The target was a bacterial purine nucleoside phosphoramidase.

Target sequence: MGCLFCNIISGEIPSDKVYEDDSIYVFKDIDPQAPVHLLIIPKLHISSLDEVGEEHKELLSHILLKVKDFAEEFNLEKGYRLVVNTKEDGGQSVAHLHFHLLGGRSMQWPPG

Starting minibinder sequence: QSALERLIILLMMLWRLVPSEDVSPEVKRIIREILDDAERILRYVDEYSEEYQTIRWYIVVIRRRLNQ

Predicted structure:
Amino acid sequence: MGCLFCNIISGEIPSDKVYEDDSIYVFKDIDPQAPVHLLIIPKLHISSLDEVGEEHKELLSHILLKVKDFAEEFNLEKGYRLVVNTKEDGGQSVAHLHFHLLGGRSMQWPPG
Amino acid sequence: QSALERLIILLMMLWRLVPSEDVSPEVKRIIREILDDAERILRYVDEYSEEYQTIRWYIVVIRRRLNQ
Repeated sequence: MGCLFCNIISGEIPSDKVYEDDSIYVFKDIDPQAPVHLLIIPKLHISSLDEVGEEHKELLSHILLKVKDFAEEFNLEKGYRLVVNTKEDGGQSVAHLHFHLLGGRSMQWPPG
Repeated sequence: QSALERLIILLMMLWRLVPSEDVSPEVKRIIREILDDAERILRYVDEYSEEYQTIRWYIVVIRRRLNQ
């Protein structure tokens, strides 16, 4: 059985797409934890942040720079939180690198 | 696992079935019962498996389409 997020990118599994370009796919989480909850994922299948290397520098920079654009689009001027869960102790449930953009409410501390 | 793969195929077929206005309220009720059964099956599936995540995703999107 293939990767859920790869199948979402291909259109085999449905998603609520927000943005797409040559290297990234952005869609709404089906179980939102905040009024705004986006998943920002590379189209390239990278299992986790631990598998990122030097060849991914431009991809990661692109993702981080795009976060500001999404924050503006979704009216997050009061702030937001970007989360990357890595492996089981980090709470990663899908083995495809993904960034959670959470906003639209006050984000609590501690984070977990 | 072969049984979980067959469940995924079933859910994919249900997803494709639901968009039609031709689906009667009786058929929608049966589909909801199948989704309830799929949720019960998930209690016994590793939540970190790709099968778990795919099945759960389908359950959510099918329920949303049924309520449109």

Every structure and binding outcome described here came from computation, and none was measured.

## Mutant 1: p.Tyr58Leu

After p.Tyr58Leu, the interface was predicted to be more stable. Tyr58, in the binder's third helix, had rested against target Ile13, whereas leucine only grazed target Ile13 and Pro14. Binder Tyr48 also lost contact with target Gln92, so the contacts did not explain the gain. This mutant became the parent sequence, the design on which further mutations were made.

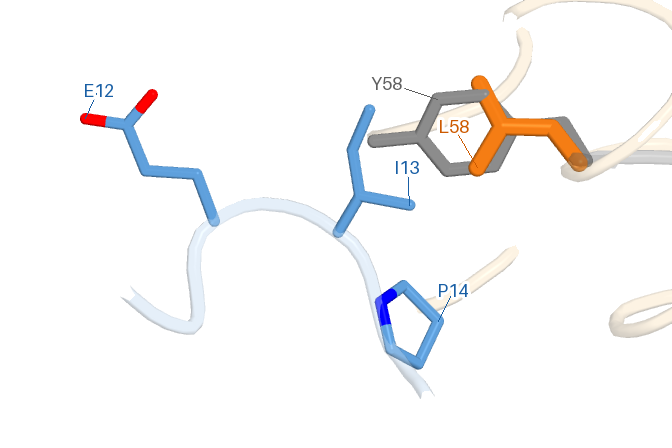
Binder p.Tyr58Leu beside target Glu12, Ile13 and Pro14, with the old side chain gray, the new one orange and target residues blue. Only one of the repeated predictions is pictured each time, with dashes for its possible hydrogen bonds; the text follows the consensus of the predictions, so the two can differ.

## Mutant 2: p.Arg56His

The mutation p.Arg56His made little difference to predicted binding. In helix 3, a salt bridge to target Asp31 became a hydrogen bond, and binder Tyr48 regained target Gln92. A polar partner for the carboxylate may have been sufficient. The parent sequence kept arginine.

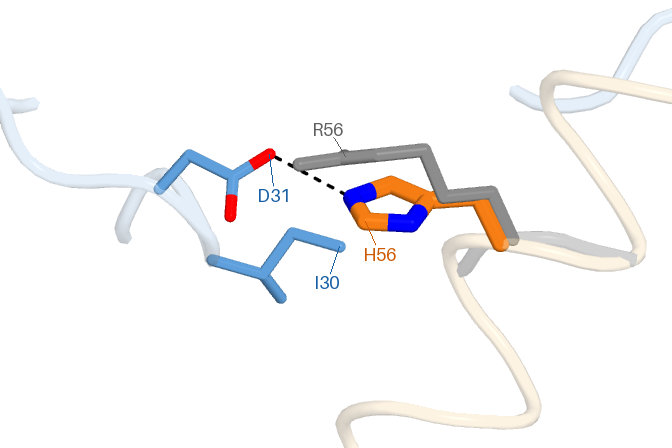
Binder p.Arg56His beside target Ile30 and Asp31.

## Mutant 3: p.Glu47Lys/p.Glu50Asn

With p.Glu47Lys/p.Glu50Asn, computed affinity increased relative to the parent sequence. Binder loop residue 47 only brushed target Ser93, before and after. In helix 3, Glu50 had hydrogen-bonded to the backbone of target Leu4, while Asn50 lay against target Gly2. Either the altered charge or the shorter side chain at 50 might have helped, but neither mutation was tested alone. Both were carried forward.

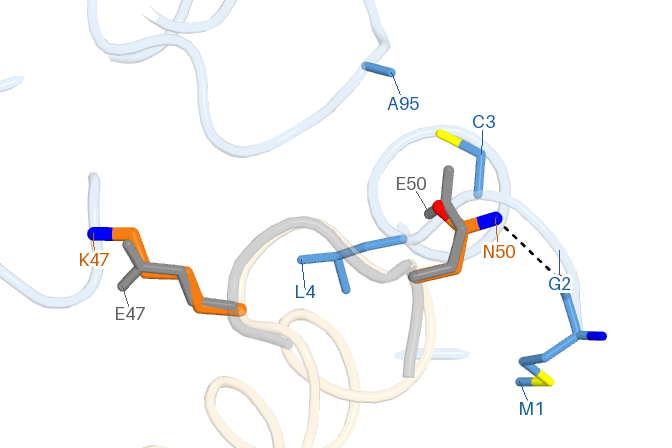
Binder p.Glu47Lys/p.Glu50Asn with target Met1 to Leu4 and Ala95.

## Mutant 4: p.Asn50Arg

After p.Asn50Arg, the modelled interface was far less stable. Asparagine had fitted against target Gly2, but arginine merely skimmed target Met1, Gly2 and Cys3. Binder Glu5 also lost its hydrogen bond to the target Met1 backbone, and binder Tyr48 its contact with target Glu88. The long, charged side chain probably fitted poorly beside the target's amino terminus, and Asn50 stayed.

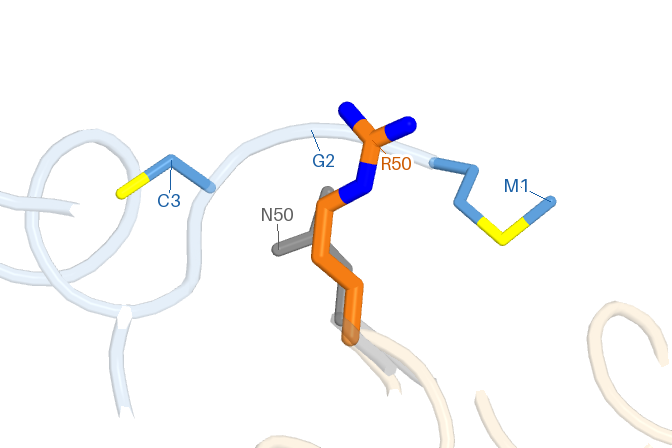
Binder p.Asn50Arg beside target Met1, Gly2 and Cys3.

## Mutant 5: p.Trp57Phe

The mutation p.Trp57Phe made predicted binding much weaker. Trp57, in binder helix 3, had nestled among target Leu4, Ile8, Ile13, Phe27 and Ile30 while hydrogen-bonding to the backbone of target Pro14. Phenylalanine, smaller and without a ring NH, lost both Phe27 and the hydrogen bond, which likely contributed to the decline. Binder Asn50 also lost target Gly2. Tryptophan was retained.

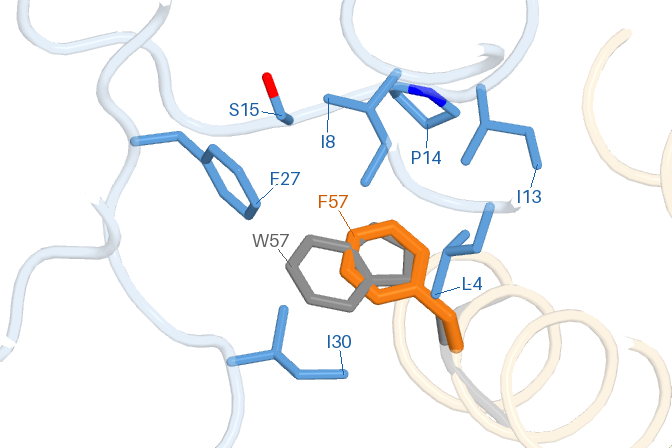
Binder p.Trp57Phe among target Leu4, Ile8, Ile13, Pro14, Phe27 and Ile30.

## Mutant 6: p.Arg64Gln

With p.Arg64Gln, expected affinity roughly matched that of the parent sequence. Arg64, in binder helix 3, had leaned on target Ile30 and hydrogen-bonded to its backbone, whereas glutamine scarcely reached it. Those contacts apparently added little, perhaps because water can satisfy such polar groups equally well. The mutation was not kept.

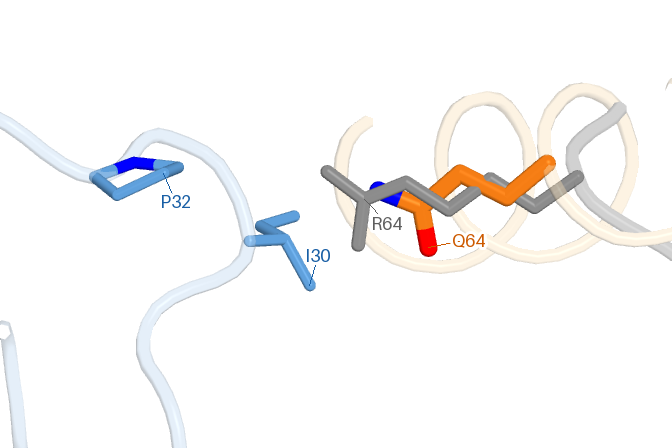
Binder p.Arg64Gln beside target Ile30 and Pro32.

## Mutant 7: p.Asp37Val/p.Val61Ala

After p.Asp37Val/p.Val61Ala, the predicted interface was about as stable as before. Binder position 37, in helix 2, had no persistent target contact with either side chain. In helix 3, Ala61 gave up valine's contact with target Pro14 and only grazed target Ile30, while binder Trp57 lost target Ile13. New contacts may have compensated: binder Met12 and Leu58 met target Pro14, and binder Glu5 settled against target Met1. Neither mutation was adopted.

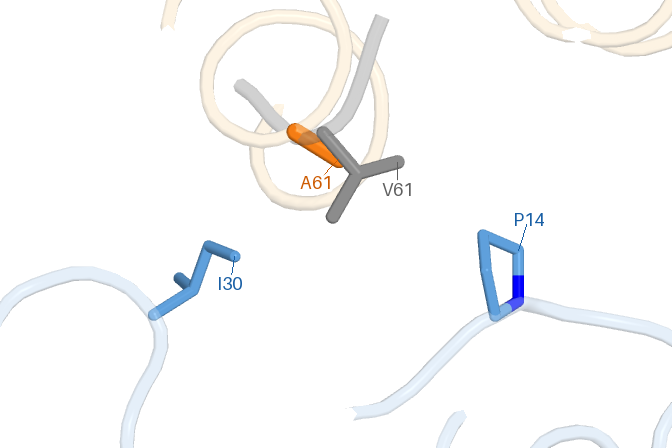
Binder p.Val61Ala beside target Pro14 and Ile30.

## Mutant 8: p.Trp57Leu

The mutation p.Trp57Leu greatly weakened computed binding. Leucine made only glancing contact with target Leu4, Ile8, Ile13, Pro14 and Ile30, and lost Phe27 and the backbone hydrogen bond. Binder Thr54 gained target Leu4, but binder Asn50 lost target Gly2. Hydrophobicity alone seemed insufficient for a site that had held a broad indole ring, and Trp57 remained.

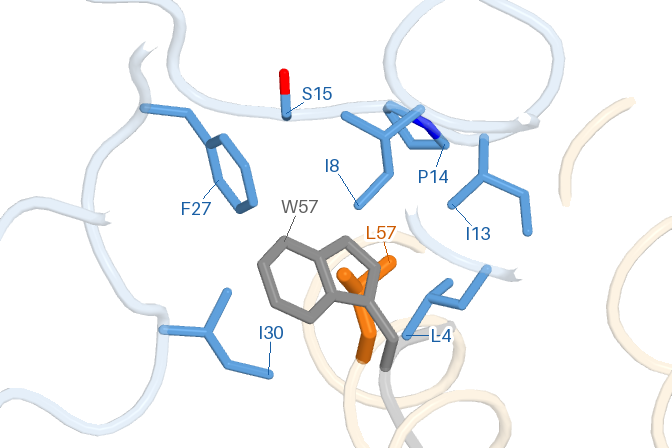
Binder p.Trp57Leu among target Leu4, Ile8, Ile13, Pro14, Phe27 and Ile30.

## Mutant 9: p.Glu5Asp

With p.Glu5Asp, modelled affinity was about level with the parent sequence. In binder helix 1, both acids hydrogen-bonded to the backbone of target Met1, suggesting that this contact tolerated a side chain one methylene shorter. Glu5 was kept.

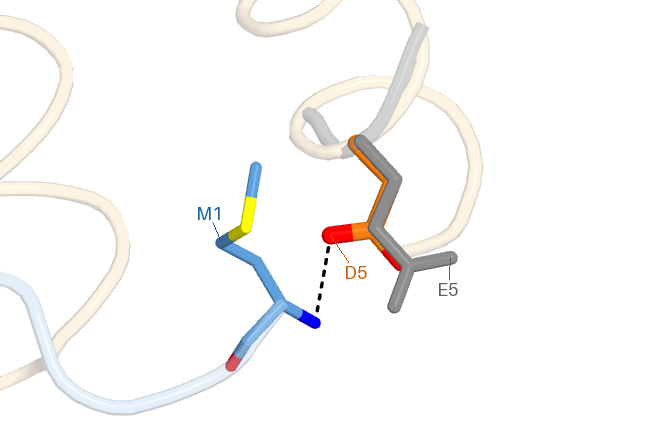
Binder p.Glu5Asp beside target Met1.

## Mutant 10: p.Trp57Ile/p.Val61Ile

After p.Trp57Ile/p.Val61Ile, the interface was expected to be far less stable. In the parent sequence, Trp57 had occupied the target's hydrophobic patch and Val61 had touched target Pro14. The mutant could not be placed reliably on the target, so its contacts were unknown. Loss of the indole was the likely cause, given the earlier replacements at 57, although Ile61 was not tested separately. Both mutations were dropped.

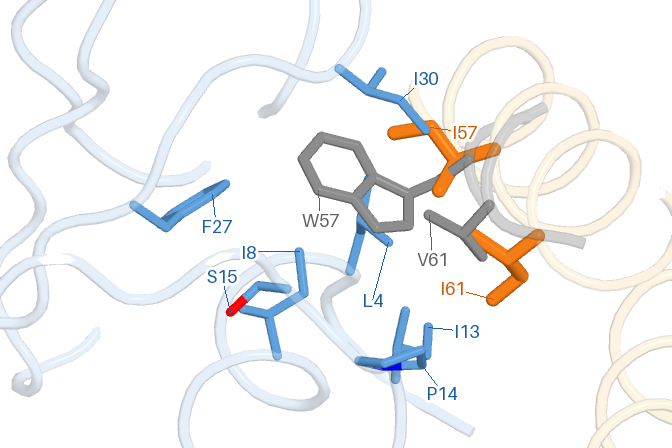
Binder p.Trp57Ile/p.Val61Ile with target Leu4, Ile8, Ile13, Pro14, Phe27 and Ile30.

## Mutant 11: p.Arg16Ile

The mutation p.Arg16Ile left predicted binding essentially unchanged. Neither side chain at this helix 1 position engaged the target consistently, which plausibly explained why trading a charge for a hydrophobic group mattered so little. The parent sequence stood.

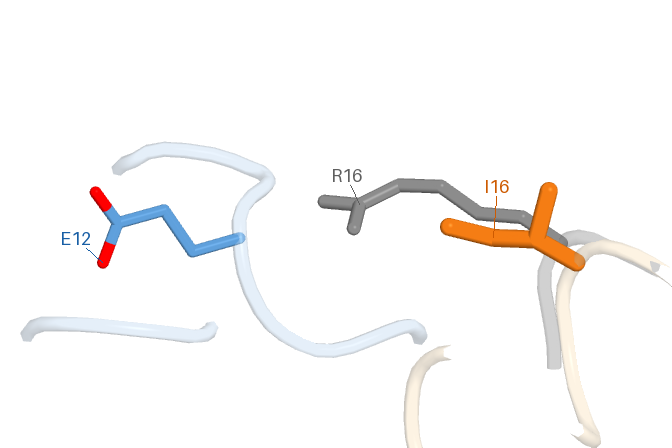
Binder p.Arg16Ile with target Glu12.

## Mutant 12: p.Val60Leu

With p.Val60Leu, predicted affinity rose above that of the parent sequence. Both side chains, in binder helix 3, pressed against target Ile30, but their neighbours' contacts shifted. Binder Trp57 gained target Asp29 while losing target Ile13, binder Leu58 gained target Pro14, and binder Val61 gained target Ile30. Leucine's longer reach may have seated the helix more favorably. Leu60 was carried forward.

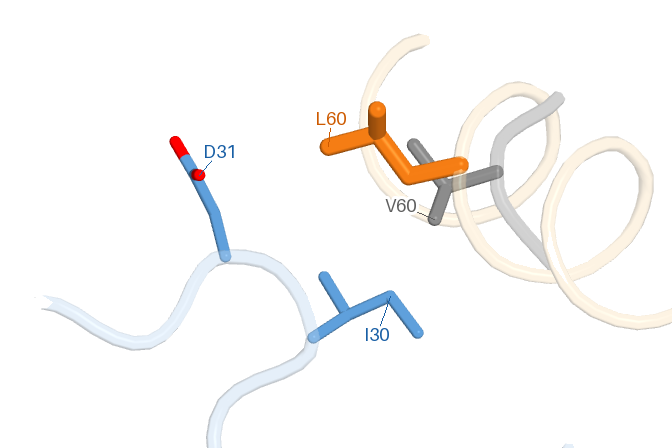
Binder p.Val60Leu beside target Ile30 and Asp31.

## Mutant 13: p.Arg56Phe/p.Leu58Tyr

After p.Arg56Phe/p.Leu58Tyr, the computed interface was much less stable. Binder Phe56 could form no salt bridge and hardly met target Asp31. Binder Tyr58 preserved leucine's contacts with target Ile13 and Pro14, while binder Trp57 lost target Asp29. Depriving Asp31 of a polar partner probably hurt, but tyrosine at 58 had already fared worse than leucine, so both mutations could have contributed. Neither was kept.

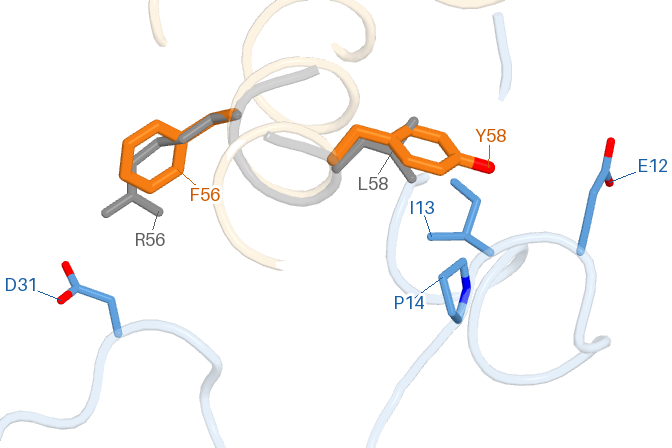
Binder p.Arg56Phe/p.Leu58Tyr with target Glu12, Ile13, Pro14 and Asp31.

## Mutant 14: p.Met12Ala/p.Leu60Ile

The pair p.Met12Ala/p.Leu60Ile made modelled binding weaker. In binder helix 1, alanine lost methionine's contact with target Pro14. Binder Ile60 still lay against target Ile30, but binder Trp57 exchanged target Asp29 for Ile13, and binder Val61 regained target Pro14. This resembled the arrangement with valine at 60, which is also beta-branched. Either that shape or the missing methionine could have been responsible, and both mutations were discarded.

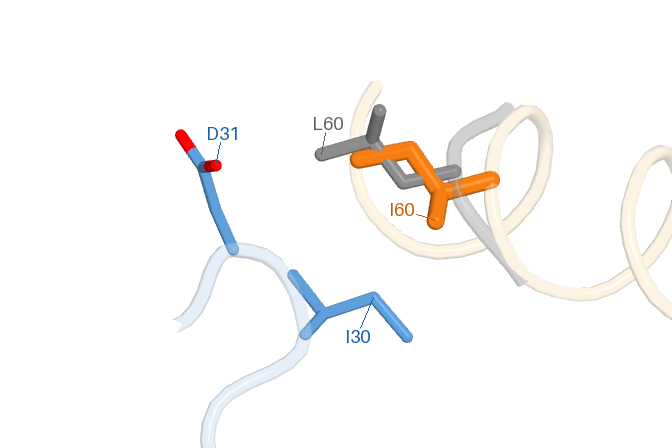
Binder p.Leu60Ile beside target Ile30 and Asp31.

## Mutant 15: p.Leu60Tyr/p.Arg64Trp

With p.Leu60Tyr/p.Arg64Trp, expected affinity fell far below that of the parent sequence. Binder Tyr60 stayed against target Ile30, but Trp64 lost arginine's hold on that residue and found no lasting partner. Binder Trp57 and Leu58 lost target Asp29 and Pro14, respectively. Binder Tyr48 gained target Gln92, and binder Asn50 shifted its packing from target Gly2 to Cys3 while hydrogen-bonding to the Gly2 backbone. The two bulky rings may have displaced the helix, though their effects were not separated. Neither was retained.

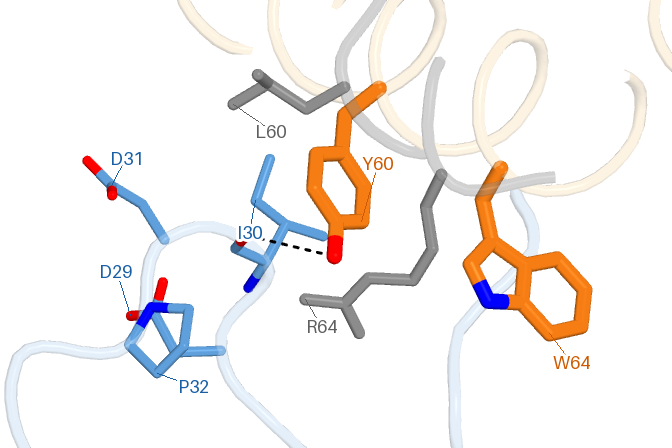
Binder p.Leu60Tyr/p.Arg64Trp beside target Asp29, Ile30, Asp31 and Pro32.

## Mutant 16: p.Trp57Tyr

After p.Trp57Tyr, the interface was predicted to be less stable. Tyrosine kept the hydrogen bond to the target Pro14 backbone and contacted target Leu4, Ile8, Ile13 and Ile30, but lost Phe27 and Asp29. Binder Leu58 also lost target Ile13 and Pro14. The preserved hydrogen bond may explain why the decline was milder than with phenylalanine, although the parent sequences differed. Trp57 stayed.

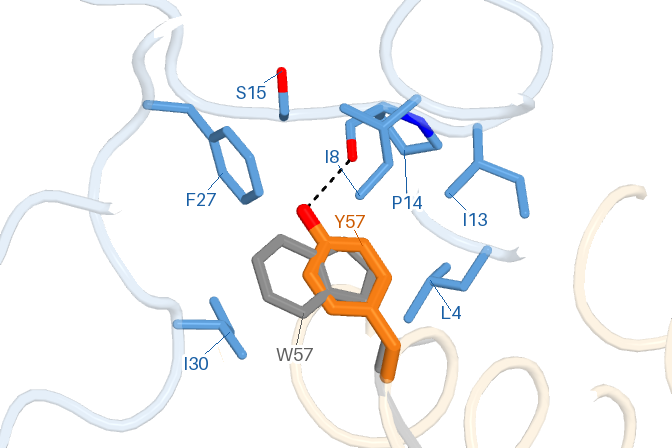
Binder p.Trp57Tyr among target Leu4, Ile8, Ile13, Pro14, Phe27 and Ile30.

## What the predictions favored

The best design was mutant 12, carrying p.Glu47Lys/p.Glu50Asn/p.Tyr58Leu/p.Val60Leu. Its interface was modelled with confidence, and its predicted binding was far better than that of the starting design.

Final sequence: QSALERLIILLMMLWRLVPSEDVSPEVKRIIREILDDAERILRYVDKYSNEYQTIRWLILVIRRRLNQ

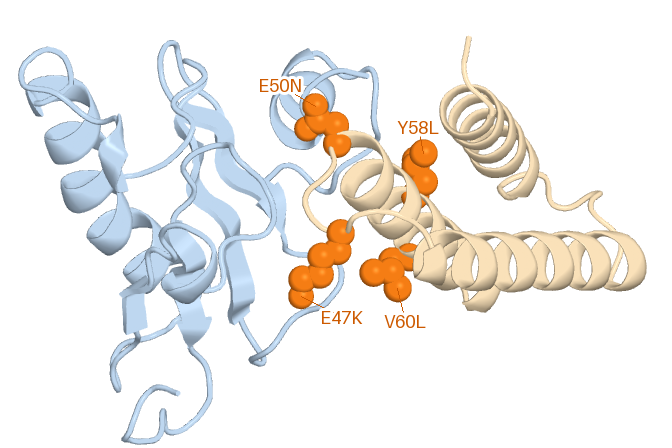
The final complex, with the target pale blue, the binder pale orange and side chains that differ from the start as orange spheres.

The predictions favored a binder whose third helix carried most of the interface, anchored by tryptophan at 57. Of the residues tried there, only tryptophan both reached target Phe27 and hydrogen-bonded to the target Pro14 backbone. Leucine was preferred at binder position 58, against target Ile13 and Pro14, and at 60, against target Ile30. Around this hydrophobic core, the models favored arginine or histidine at 56 as a polar partner for target Asp31, and a compact asparagine at 50, introduced together with Lys47, beside the target's amino terminus. Binder Met12 and Trp15 added packing against target Pro14 from helix 1.

Binder positions 5, 16 and 64 tolerated the single mutations tried, as did 37 and 61 when changed together. The predictions argued most clearly against replacing Trp57 or placing arginine at 50. On the evidence of paired mutations, they also disfavored Phe56 with Tyr58, Ala12 with Ile60, and bulky aromatic rings at both 60 and 64.